# Designing a nanobody against a DUF1722 domain

The target is a DUF1722 domain-containing protein from Eubacteriales, possibly just one domain of it. The binding site is mostly helical and mixes hydrophobic, polar and charged side chains.

Target sequence: YENYVETLFQLLNKNRNTKKNIQTILDIYNKYEKYLSLKEKEVFVDNIVKYSKDKIPLSTVLNNVKIYAARFEDEKILSQTIFNPYP

Starting nanobody, numbered sequentially rather than by an antibody scheme: EVQLQASGGGLVQAGGSLRLSCAASRSLRNFYSAGWYRQAPGKQRELVASIDALGDPTYPDSVKGRFAISRDNAENTVYLQMNSLKPEDTAVYYCNTLSVTGREFWGQGTQVTVSS

Backbone model:
């Protein structure tokens, strides 16, 4: 298998930081995907596409997946640096 | 884990039109994009059109202005309207979807033949 995230990065044609952020967000999303409704998945897909096109800030997509982590009381995810970047 | 069924191919005279359909077994709104590719004998498969989850299309220069991709969310179907067809558009056309995680799902091909 090729890394399917590499296929998505090819389509995005984006700088390294944006690709890294998308990969991290996708790793978090994948943890919850099978428990989400079709409408919740639509919201996430819209946000990740908008972020990949510079239409919304990173914080919007981070808050989207943070809500999933909060719903499932996933303290390990909620404590991650991507959600807590400031000293 | 999405099944795609392409249809609408056939034989058409140069300058004519065809509309291809790709029916999906689940919501296309849950994919990053859906699109059409084509492959002529002895050539590599090439992108013909894509439409992202927001409804924004992308076309290569070879078909821009002649082809139009659209999506019907209620029917989970993607369409390719092909106008001003040329003999060089002769190929097997494939639809696909791309998940946000980078997985590709492919339909079976439909033959388009443009005669001079």

Every structure and binding outcome here is computed, with nothing measured in the lab. Each candidate is compared with the parent sequence, meaning the best design so far.

## 1. V100Y

The binder's Val100, in CDR3, rests against target Leu26, Tyr29, Val45 and Ile48. What is the expected binding outcome of V100Y?

Probably greatly diminished binding. No reliable pose emerges, suggesting that this hydrophobic pocket cannot accommodate a ring.

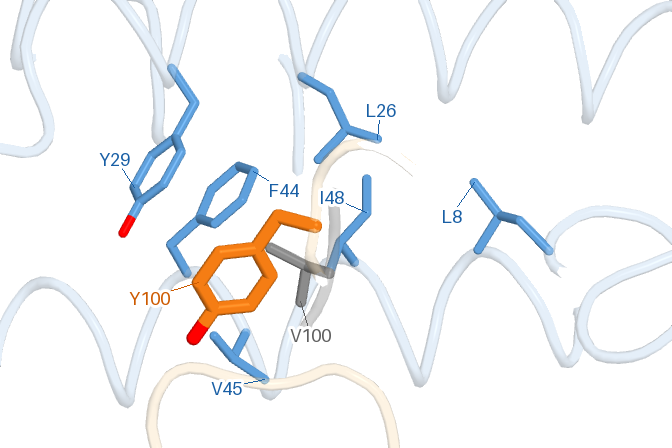
V100Y beside target Leu26, Tyr29, Val45 and Ile48, with the old side chain gray, the new one orange and target residues blue. Each close-up shows one of several predicted models, with close polar atoms joined by dashes; the description keeps to bonds found in a majority of the models.

## 2. Y32L

In CDR1, the binder's Tyr32 touches target Leu8, Leu12 and Val49 and hydrogen-bonds to Ser52. Is Y32L likely to improve, impair or maintain binding?

It likely maintains it. Leucine only grazes target Leu8, Ile48 and Val49, so the hydrogen bond seems dispensable. The parent sequence stays.

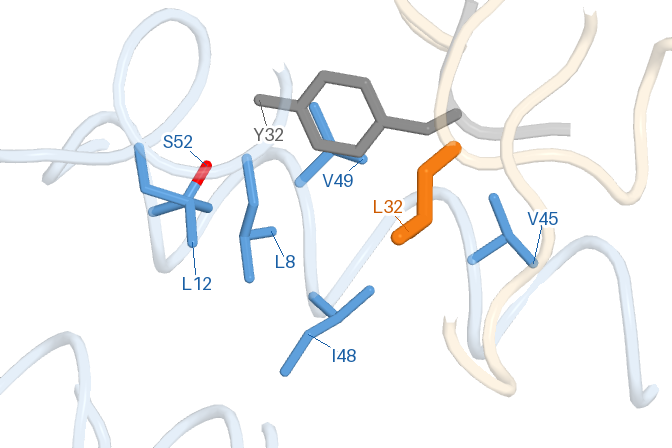
Y32L with target Leu8, Leu12, Ile48, Val49 and Ser52.

## 3. A34M

The binder's Ala34, in CDR1, makes no consistent target contact. What is the expected affinity change for A34M?

A decrease, with no dependable pose. Contacts do not explain it, though methionine might crowd the nanobody's own loops.

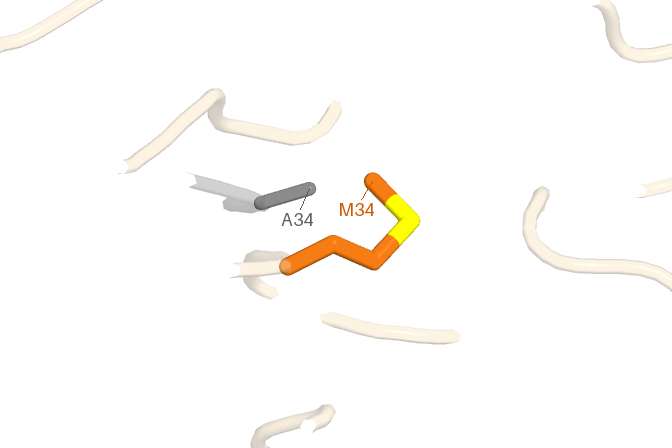
A34M, with no target residue near enough to draw.

## 4. N30W

The binder's Asn30, in CDR1, lies against target Lys41. Would N30W tighten or loosen the predicted grip?

Loosen it. The complex becomes uncertain, perhaps because tryptophan is too bulky here.

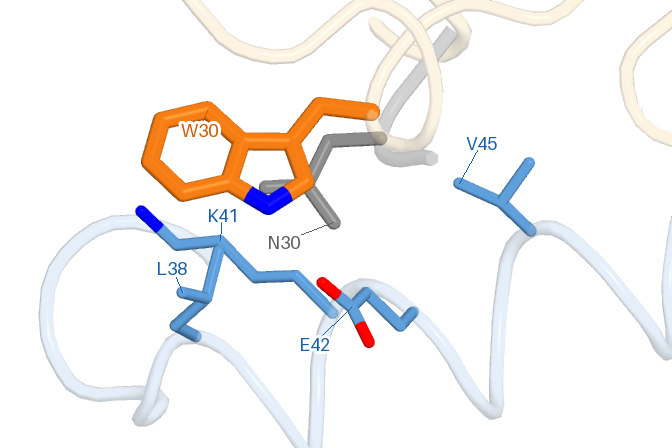
N30W near target Leu38, Lys41, Glu42 and Val45.

## 5. R29M

The binder's Arg29, in CDR1, touches target Glu42 and forms a salt bridge with Asp46. What's the modelled binding outcome of R29M?

A large reduction, without a trustworthy pose. Methionine is long and flexible too, but lacks the positive charge these acids probably favor.

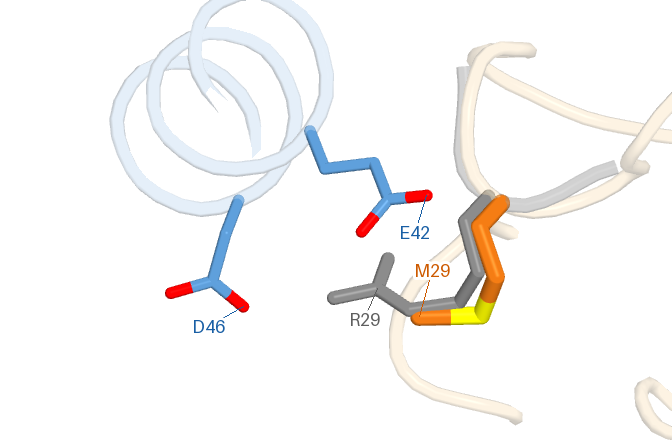
R29M with target Glu42 and Asp46.

## 6. R29E

If the parent sequence instead acquires R29E, reversing the charge that meets target Glu42 and Asp46, which way would predicted binding move?

Sharply downward. No convincing pose forms; glutamate cannot keep the salt bridge and probably repels both acids.

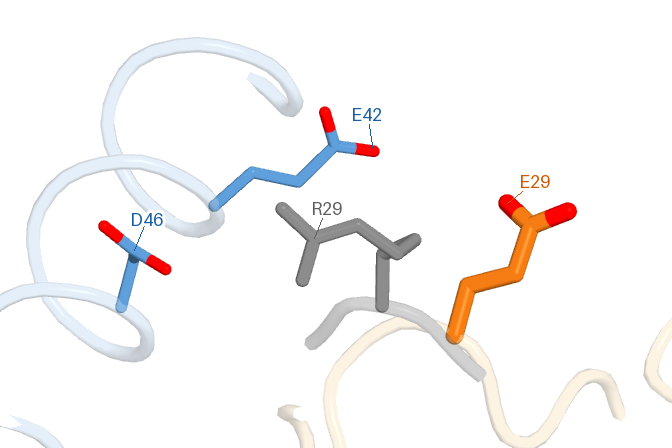
R29E with target Glu42 and Asp46.

## 7. N30I

What is the expected binding outcome of N30I, which replaces the binder's asparagine against target Lys41?

Probably greatly improved binding, and this candidate becomes the parent sequence. Isoleucine keeps the Lys41 contact, while binder Tyr32 gains target Ile48 and binder Val100 loses target Leu26. These small shifts hardly explain the gain, but a compact hydrophobe may suit lysine's hydrocarbon stem where tryptophan is too large.

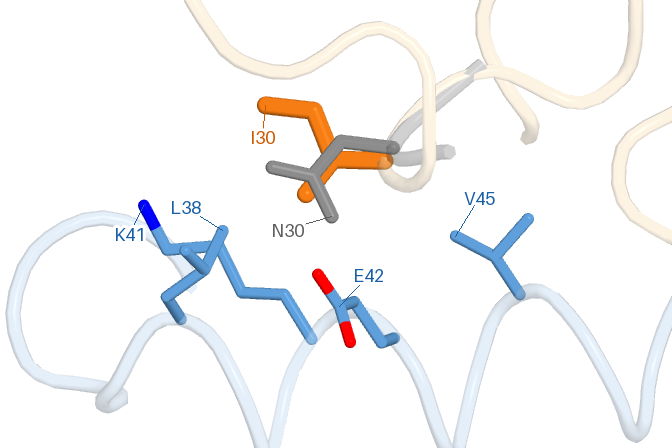
N30I near target Leu38, Lys41, Glu42 and Val45.

## 8. T101G

The binder's Thr101, in CDR3, brushes target Tyr4, Val5, Leu8, Leu26 and Asn30. Should we expect T101G to improve, impair or maintain binding?

It likely impairs it. Glycine only skims target Leu26, and binder Tyr32 loses target Ile48, although binder Asp56 gains a salt bridge to target Lys55. Removing the side chain may leave a gap or slacken the loop.

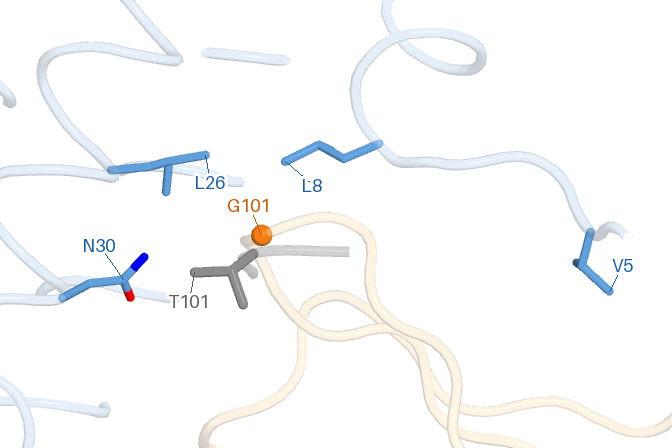
T101G with target Val5, Leu8, Leu26 and Asn30.

## 9. G102K

The binder's Gly102, in CDR3, lightly touches target Tyr4, Val5 and Leu8. What is the expected affinity change for G102K?

A decrease. Lysine meets target Tyr4 and forms a salt bridge with Asp27, but binder Leu54 loses target Asp46 and binder Val100 loses target Ile48. Making room for a side chain may displace the nanobody.

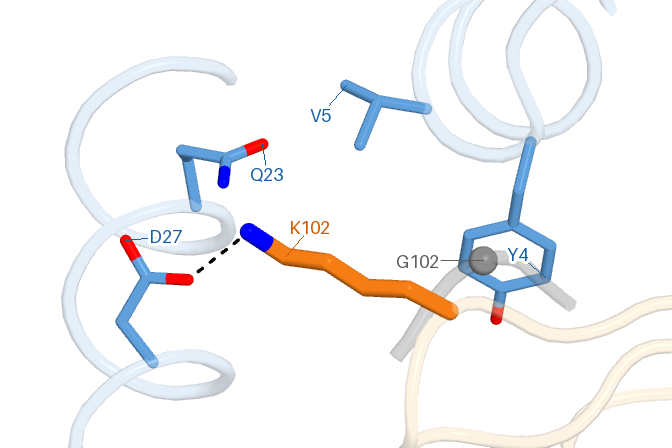
G102K with target Tyr4, Val5, Gln23 and Asp27, the old binder overlaid on the new pose.

## 10. G102I

Would G102I, putting a branched hydrophobe at that same glycine near target Tyr4, tighten or loosen the modelled grip?

Loosen it considerably. Isoleucine reaches target Tyr1, Tyr4, Leu26 and Asp27, but binder Arg29 trades its salt bridge from target Asp46 to Glu42, and binder Ile30 leaves target Lys41. Both mutations suggest that the loop needs glycine's smallness or backbone freedom.

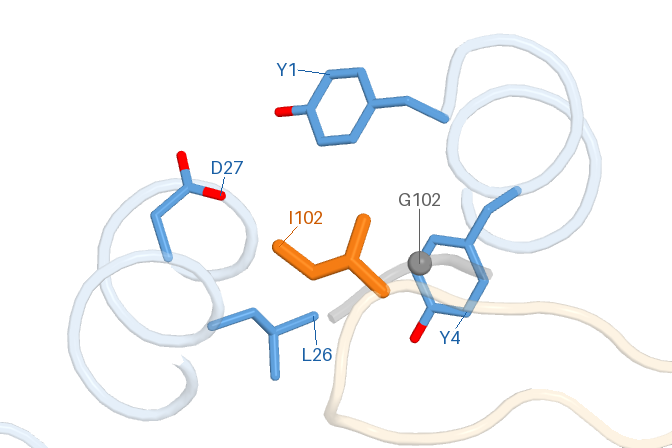
G102I with target Tyr1, Tyr4, Leu26 and Asp27, the old binder overlaid on the new pose.

## 11. D52Y

In CDR2, the binder's Asp52 touches target Val49 and forms a salt bridge with Lys53. What's the predicted binding outcome of D52Y?

A large reduction, leaving the pose unresolved. Lost charge pairing, added bulk or both could be responsible.

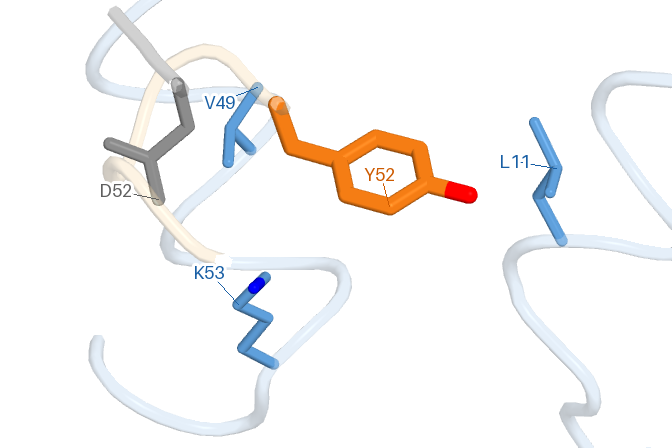
D52Y with target Leu11, Val49 and Lys53.

## 12. A53S

The binder's Ala53, in CDR2, grazes target Val45, Asp46 and Val49. If the parent sequence acquires A53S, where would predicted binding move?

Probably nowhere, so the mutation is not kept. Serine hydrogen-bonds to target Asp46, and binder Ser27 to target Glu42, but such bonds may merely replace ones to water.

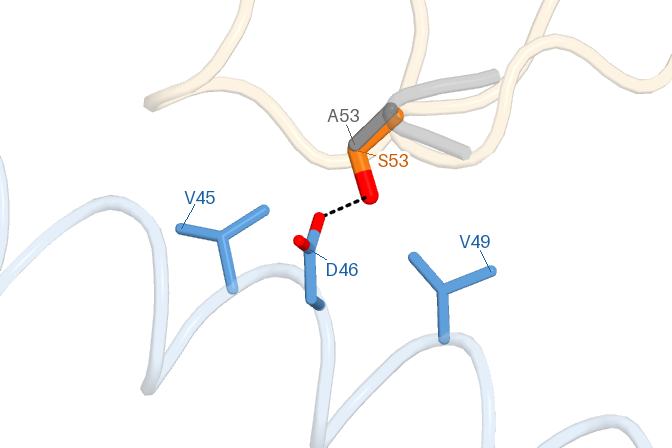
A53S with target Val45, Asp46 and Val49.

## 13. T101Y

What is the expected binding outcome of T101Y, given the binder threonine's light contacts with target Tyr4, Val5, Leu8, Leu26 and Asn30?

Probably improved binding. Tyrosine nestles against target Tyr1, Leu26, Tyr29 and Asn30, hydrogen-bonds to Asn30 and Glu33, and makes a backbone-to-backbone hydrogen bond with Val5. It appears to fill space that threonine and glycine leave open. The new parent sequence carries N30I and T101Y.

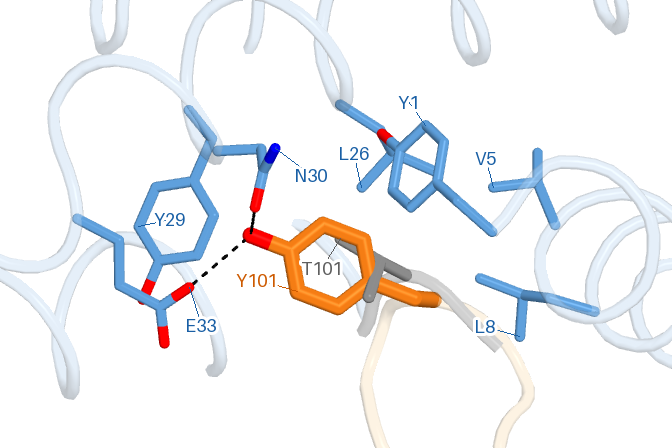
T101Y with target Tyr1, Val5, Leu26, Tyr29, Asn30 and Glu33.

## 14. L54F

The binder's Leu54, in CDR2, sits against target Asp46, Val49 and Lys50. Is L54F predicted to improve, impair or maintain binding?

It likely impairs it severely, and no credible pose remains. Both residues are hydrophobic, so the rigid ring's shape is the probable obstacle.

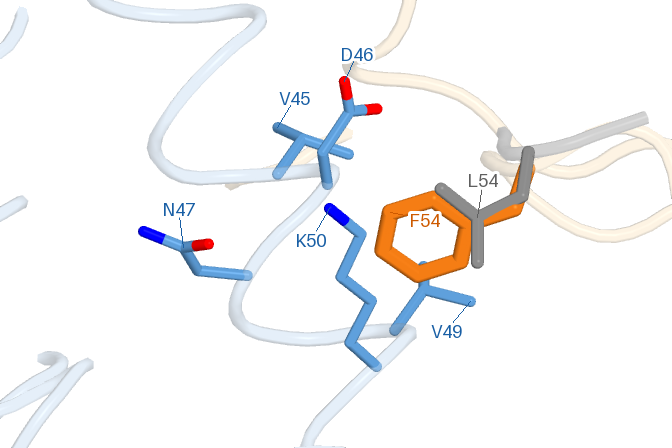
L54F overlaid on the earlier design's pose, with target Asp46, Val49 and Lys50.

## 15. L98R

The binder's Leu98, in CDR3, contacts target Leu11. What is the expected affinity change for L98R?

None to speak of, and leucine stays. Arginine only brushes target Leu11, suggesting that this contact contributes little.

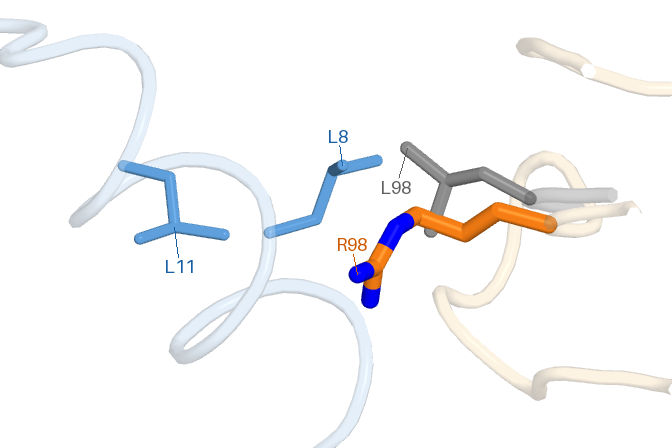
L98R with target Leu8 and Leu11.

## 16. R103Y

The binder's Arg103, in CDR3, leans on target Tyr4. Would R103Y tighten or loosen the predicted grip?

Neither, likely, and arginine stays. The new ring scarcely meets target Tyr4, so close packing here seems optional.

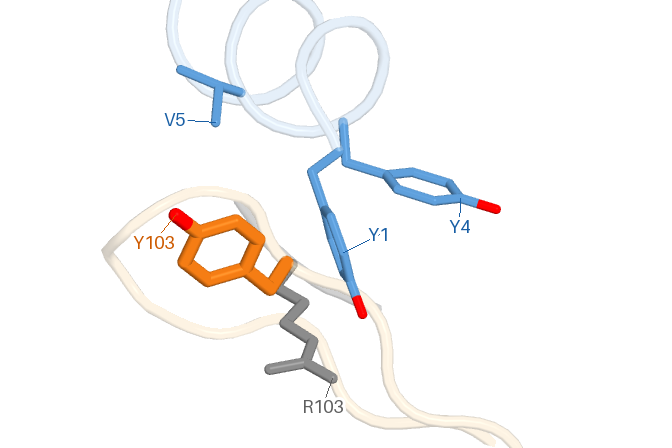
R103Y with target Tyr1, Tyr4 and Val5.

## 17. A53S

With Tyr101 now in the binder, Ala53 still skims target Val45, Asp46 and Val49. What's the computed binding outcome of A53S this time?

No meaningful shift, so alanine remains. The same hydrogen bonds to target Asp46 and Glu42 appear, again perhaps offset by the cost of shedding water.

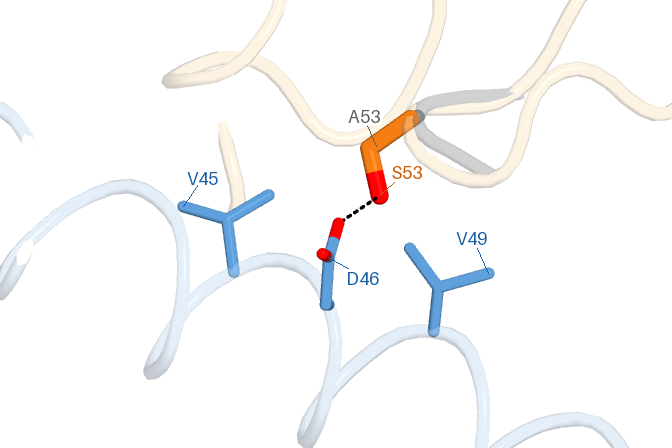
A53S with target Val45, Asp46 and Val49.

## 18. R29Y

The binder's Arg29 now forms salt bridges with both target Glu42 and Asp46. If the parent sequence acquires R29Y, which way would predicted binding move?

Downward, most likely. Tyrosine still touches target Glu42, but both bridges vanish, and binder Asp52 loses target Val49. As with methionine and glutamate, the missing positive charge is the likely cause.

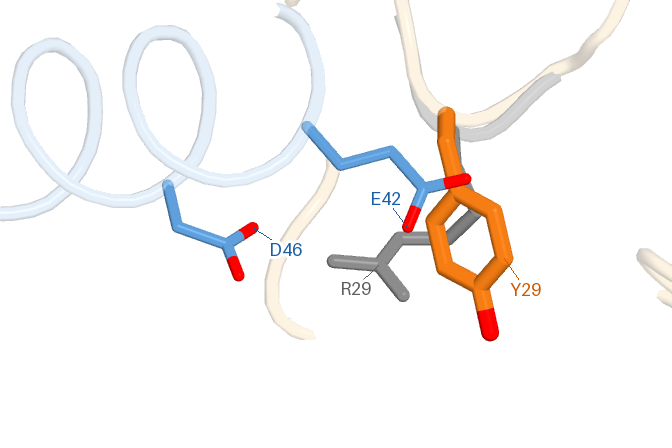
R29Y with target Glu42 and Asp46.

## The best design and what the target wants

The best design carries N30I and T101Y. Its modelled interface is confident, and it is predicted to bind far better than the starting nanobody.

Final sequence: EVQLQASGGGLVQAGGSLRLSCAASRSLRIFYSAGWYRQAPGKQRELVASIDALGDPTYPDSVKGRFAISRDNAENTVYLQMNSLKPEDTAVYYCNTLSVYGREFWGQGTQVTVSS

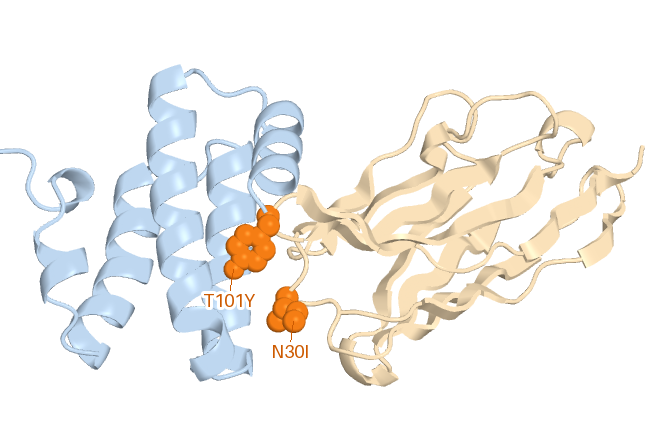
The final complex, with the target pale blue, the binder pale orange and side chains that differ from the start as orange spheres.

In CDR1, the predictions favor a positive charge at binder position 29, facing target Glu42 and Asp46, and a compact hydrophobe at 30, against target Lys41. In CDR2, they favor keeping Asp52 paired with target Lys53, and Leu54 against target Val49 and its neighbors. In CDR3, they favor a small hydrophobe at 100, a tyrosine at 101 that both packs and hydrogen-bonds around target Asn30 and Glu33, and glycine at 102.

Binder positions 32, 53, 98 and 103 tolerate the mutations tried, with no predicted gain. The predictions argue against aromatic rings at binder positions 30, 52, 54 and 100, methionine at 34, glycine at 101 and loss of the charge at 29. An added salt bridge or hydrogen bond is not enough in itself, especially if it unsettles the rest of the interface.